Client: The target is rat S100-A6, a calcium-binding protein: MACPLDQAIGLLVAIFHKYSGKEGDKHTLSKKELKELIQKELTIGAKLQDAEIARLMDDLDRNKDQEVNFQEYVAFLGALALIYNEALK

My starting minibinder has 73 residues: SPPNAAFAYINERNIPPGVVAARLILFYWEDNPGEVSRRARDVLRELRDIFRKSKNPLAKYLAKDIEAFLKAL

In silico complex, binder last:
């Protein structure tokens, strides 16, 4: 049986590709794909209204580039994990 | 006491991803204020200070929202 950390990393990678493969460039997440990922894969994101997630995406894309590559996705998850570690448990 | 160096990860290169993550957490705590521990308040103050100093205007806006939330607690 694979080690739990290997499974977690595999899931992290698999979830990115689950959403990035739906439309457009299959190596990046569109605004719509990032919205779906946050809403469906994160408990804290499940309650966000469309207007709130659209604001988050606009915040992320200050150059009007609405695509999120894998590196930016990992950076986002890293920031989230650090905040969880310090604040939520 | 000050938060540890764990937030060194959130810097100018990672400000946009950090802003998204912090906004998500703030929305959650706004809906669940009873879950905001003393440690969570310290985390919010550190994030506010980081975002307040950023050149990114959206980070500065989030810093203001964090401050407003902290005052309402």

How does it sit on the target?

Consultant: It has no reliable placement. All structures and effects here come from computational prediction of the interface, not from measurement.

Client: What do the binder changes A6S and W29Y do?

Consultant: The modelled interaction gets weaker, so the start remains the parent sequence. Each adds a hydroxyl, in a loop and in helix 1 respectively, but neither design settles into a dependable pose, so contacts cannot explain it.

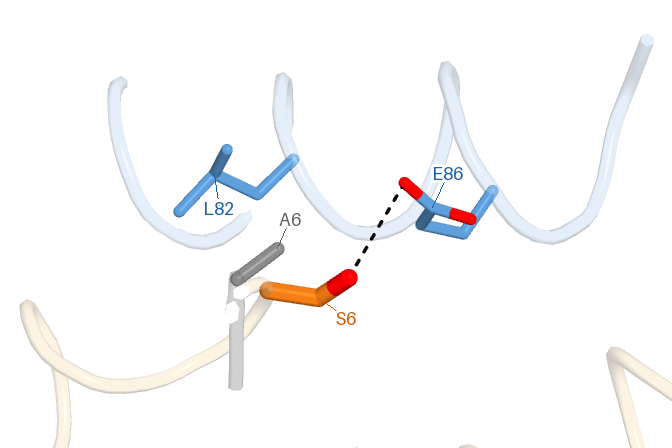
A6S near target Leu82 and Glu86, with the old side chain gray, the new one orange and target residues blue. Only one of the repeated predictions is pictured each time, with dashes for its possible hydrogen bonds; the discussion ignores those that don't recur across predictions.

Client: And G18F, in helix 1?

Consultant: Predicted affinity rises sharply, and this mutant becomes the parent sequence. The binder now has a defined pose, with Phe18 against target Ala79, Leu82 and Ile83. Replacing glycine probably supplies nonpolar surface for this patch and may steady the helix.

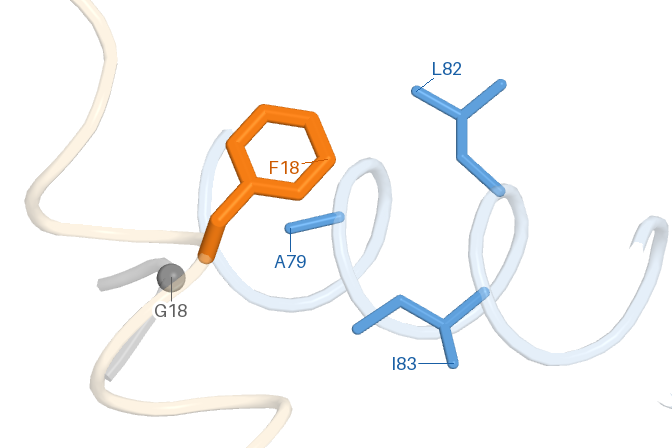
G18F beside target Ala79, Leu82 and Ile83.

Client: What about R23K, further along that helix?

Consultant: Computed binding goes down. Lys23 keeps arginine's contact with target Leu56 and trades an unfavorable approach to target Arg55 for a salt bridge to Asp59. That looks helpful, but binder Arg39 loses its salt bridge and hydrogen bond to target Glu86, which may outweigh it.

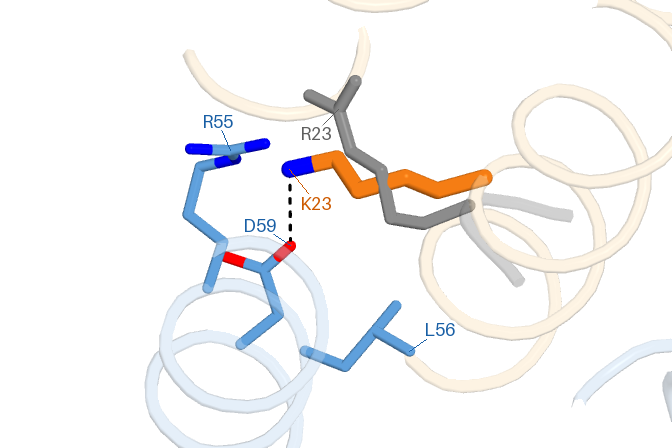
R23K with target Arg55, Leu56 and Asp59.

Client: Suppose P16W accompanies R23I?

Consultant: That helix 1 pair is predicted to be damaging. Pro16 only grazes target Arg62, whereas Trp16 lies against it and target Leu60, Glu72 and Ala75. Ile23 still meets target Leu56, while binder Leu58 leaves target Asp59. The contacts give no clear cause.

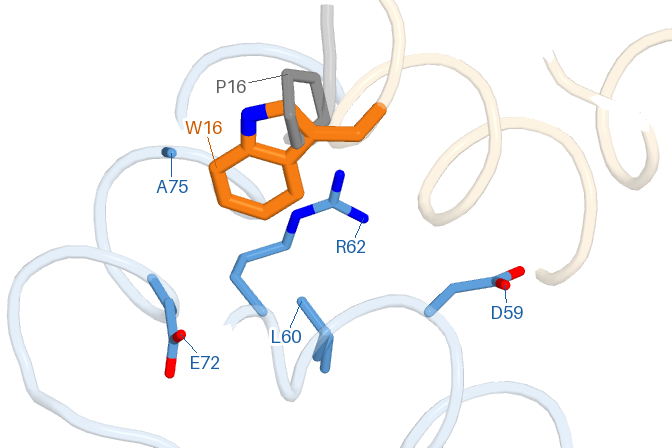
P16W among target Leu60, Arg62, Glu72 and Ala75.

Client: How do D31R and N39R's opposite, R39N, fare together?

Consultant: The modelled interaction gets slightly stronger, and both carry forward. In helix 1, Asp31 has no lasting partner, but Arg31 forms a salt bridge with target Glu52. In helix 2, Asn39 gives up arginine's bonds to target Glu86, avoids its charge conflict with target Lys89 and hydrogen-bonds to that lysine's backbone.

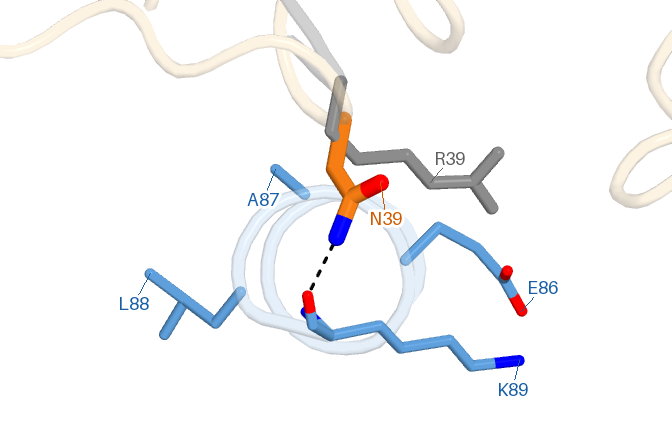
R39N beside target Glu86, Ala87 and Lys89.

Client: What happens with F18V?

Consultant: It is predicted to be tolerated, with no real gain, so Phe18 stays. Valine retains only target Ala79 of the three partners, but binder Phe7 picks up target Leu82 and binder Pro17 reaches target Phe76. Neighbors may compensate, so a ring seems optional here.

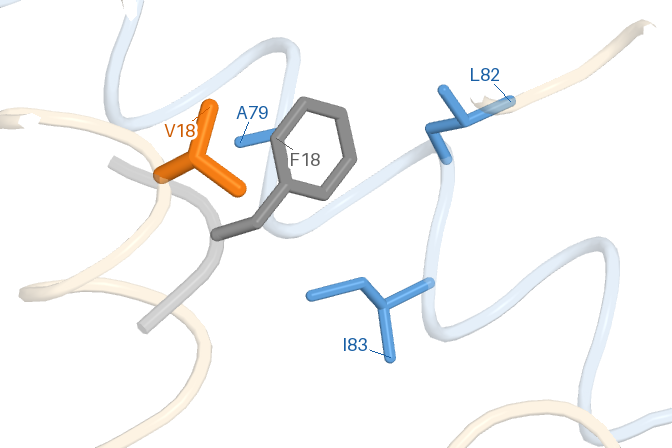
F18V facing target Ala79, Leu82 and Ile83.

Client: And V20A, W29F and Y61E together?

Consultant: Computed binding goes up, and all three enter the parent sequence. Ala20 keeps valine's contacts with target Asp59, Leu60 and Phe76, while Phe29 drops tryptophan's contact with target Ala87. In helix 3, Glu61 replaces an unengaged tyrosine and pairs with target Arg55. That salt bridge plausibly helps, though no change is isolated.

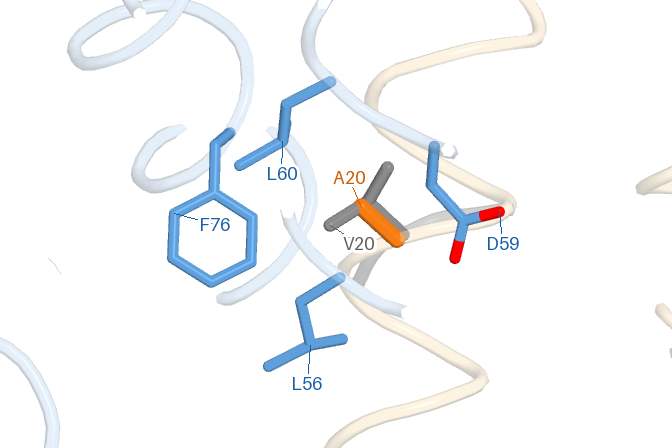
V20A near target Asp59, Leu60 and Phe76.

Client: What about P16S, A20V and V43L?

Consultant: Predicted affinity falls steeply. Ser16 loses proline's contact with target Arg62, while Val20 adds target Leu56 and Leu43, in helix 2, adds target Ile83. Binder Leu24 slips off target Leu56, and binder Arg23 and Phe27 stop resting on target Arg55. The added bulk may displace helix 1.

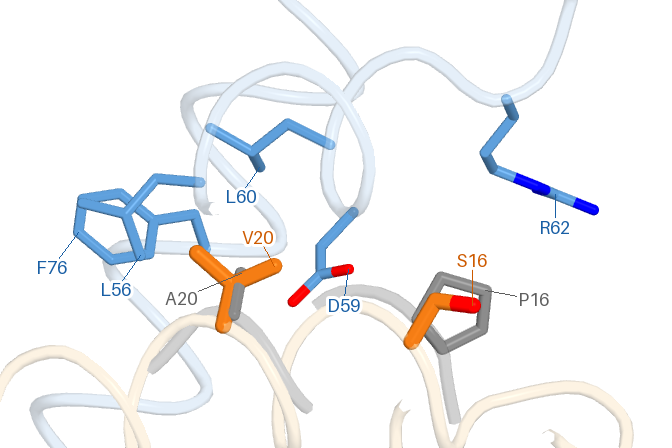
A20V and P16S with target Leu56, Asp59, Arg62 and Phe76.

Client: How does the mutant with A20N, N39K and A40W do?

Consultant: Its modelled interaction is weaker. Asn20 loses target Asp59 and puts a polar amide against target Leu60 and Phe76, possibly a poor match. Lys39 keeps the backbone bond to target Lys89, and Trp40 covers target Ile83, Tyr84 and Ala87, where alanine hardly reaches. Any of the three could be responsible.

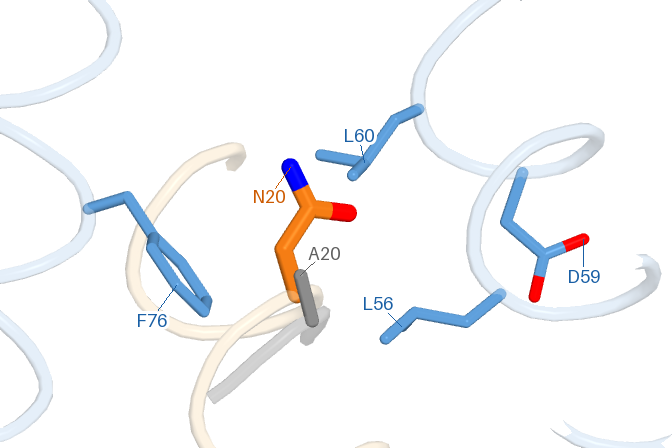
A20N beside target Asp59, Leu60 and Phe76.

Client: And F7R, A22I and F27R?

Consultant: Computed binding goes down a long way. Arg7, in the loop, gains a salt bridge to target Glu86 but loses Ile83. Arg27, in helix 1, gains one to target Glu52 but loses Arg55 and Leu56. Ile22 meets target Ile83 more fully than alanine. The new charge pairs may be poor substitutes for aromatic packing.

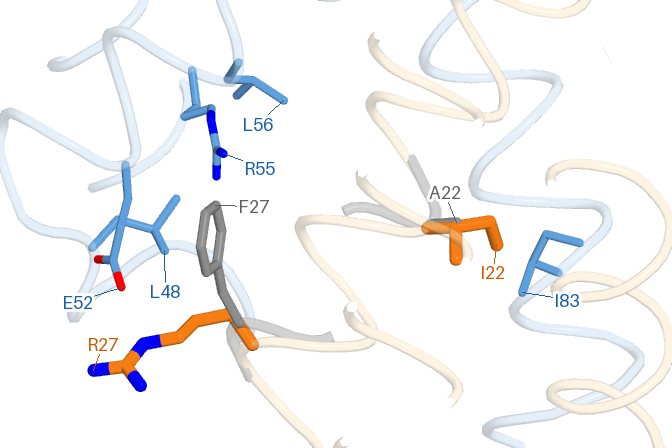
F27R and A22I with target Leu48, Glu52, Leu56 and Ile83.

Client: What does R23W do alone?

Consultant: It is predicted to be severely damaging. Tryptophan keeps target Arg55 and Leu56, adds Leu48 and Glu52, and removes the charge conflict. However, binder Tyr9, Pro16 and Leu24 lose target Leu82, Arg62 and Leu56 respectively, suggesting that the large ring disturbs the wider fit.

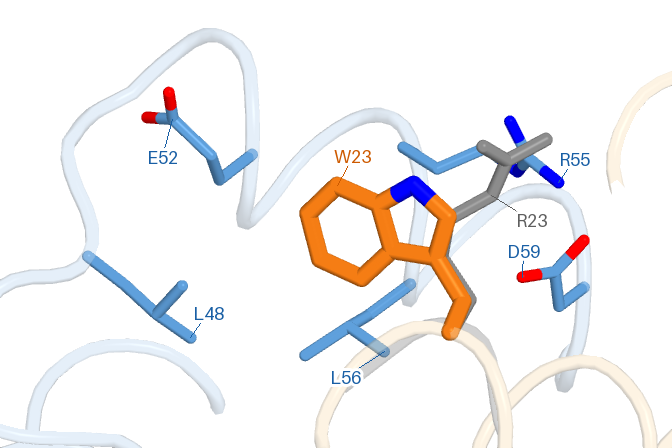
R23W among target Leu48, Glu52, Arg55 and Leu56.

Client: How about F18L with L24P?

Consultant: The modelled interaction gets much weaker. Leu18 keeps only target Ile83. Leu24 nestles among target Ile44, Leu48, Leu56 and Phe76, and proline loses the latter two. Proline also lacks the backbone hydrogen that a helix needs, making it the likelier culprit, since position 18 tolerates valine.

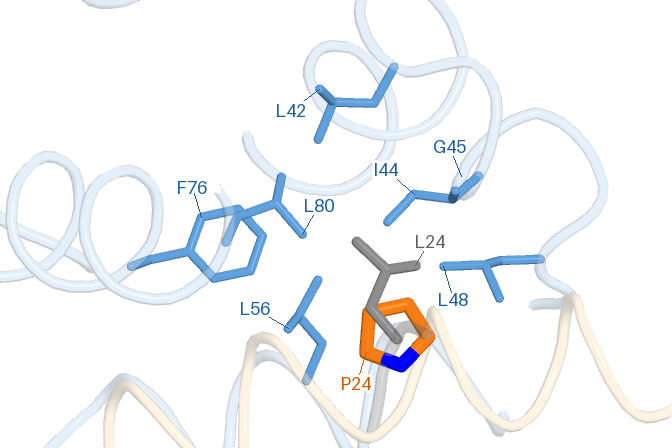
L24P facing target Ile44, Leu48, Leu56 and Phe76.

Client: What if N39R restores the arginine?

Consultant: Predicted affinity holds about level, and Asn39 stays. Arginine swaps the backbone bond to target Lys89 for bonds to target Glu86, while again bringing positive charge near that lysine. This even trade suggests that D31R supplies the earlier slight gain.

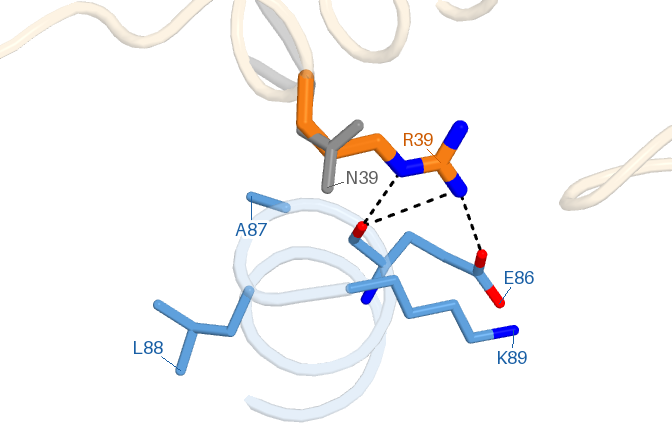
N39R near target Glu86, Ala87 and Lys89.

Client: And A20T with L58D?

Consultant: Computed binding goes down. Thr20 has the same partners as alanine. In helix 3, binder Leu58 rests on target Asp58 and Asp59, and its replacement loses that packing and sets a negative charge near the latter. Repulsion is a reasonable explanation, though threonine may contribute.

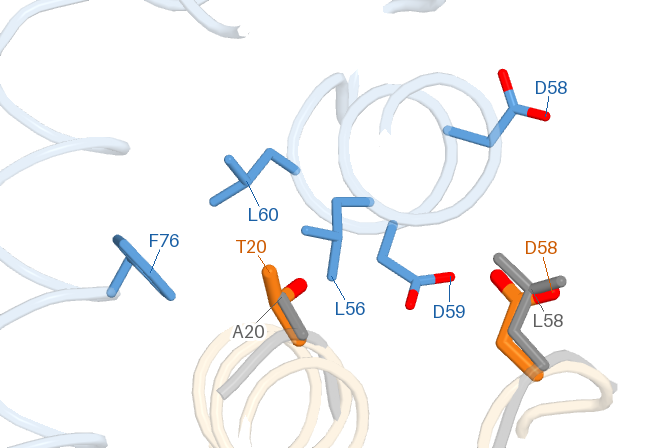
A20T and L58D with target Asp58, Asp59, Leu60 and Phe76.

Client: What comes of F18V with L24Y?

Consultant: Predicted affinity falls. Val18 only brushes target Ala79 and Ile83. Tyr24 keeps leucine's partners, adds target Leu42 and Leu80, and hydrogen-bonds to the backbone of target Ile44. Yet binder Phe7, Pro16 and Phe27 lose target Ile83, Arg62 and Arg55 respectively, so accommodating tyrosine may shift the binder.

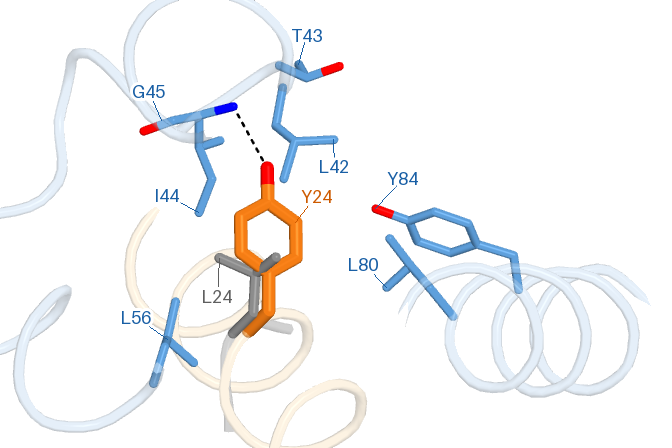
L24Y among target Leu42, Ile44, Leu56 and Leu80.

Client: Which design comes out best overall?

Consultant: The one carrying G18F, V20A, W29F, D31R, R39N and Y61E, with a confident modelled interface and far stronger predicted binding than the start: SPPNAAFAYINERNIPPFVAAARLILFYFERNPGEVSRNARDVLRELRDIFRKSKNPLAKELAKDIEAFLKAL

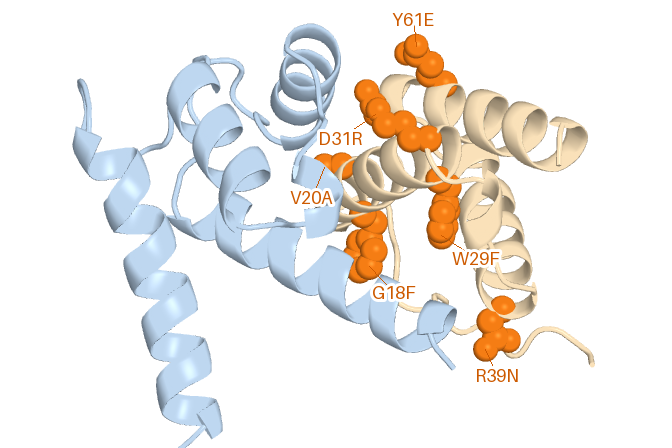
The final complex, with the target pale blue, the binder pale orange and side chains that differ from the start as orange spheres.

Client: So what does this target want from a binder?

Consultant: The predictions favor a nonpolar face on helix 1. Position 18 wants a hydrophobic side chain, phenylalanine or valine, near target Ala79. Binder Ala21, Leu24, Ile25 and Phe27 cover the surface around target Ile44, Leu56, Phe76 and Leu80, with binder Phe7 reaching target Ile83. Small alanine appears to suit position 20, although that evidence comes from combined changes.

At the edges, the predictions favor binder Arg31 opposite target Glu52 and binder Glu61 opposite target Arg55. Position 23 prefers arginine to lysine or tryptophan, while 39 accepts asparagine or arginine. They argue against glycine at 18 and, less directly, proline or tyrosine at 24, arginine at 7 or 27, and an acid at 58. Extra contact at one position is a poor guide when packing elsewhere is lost.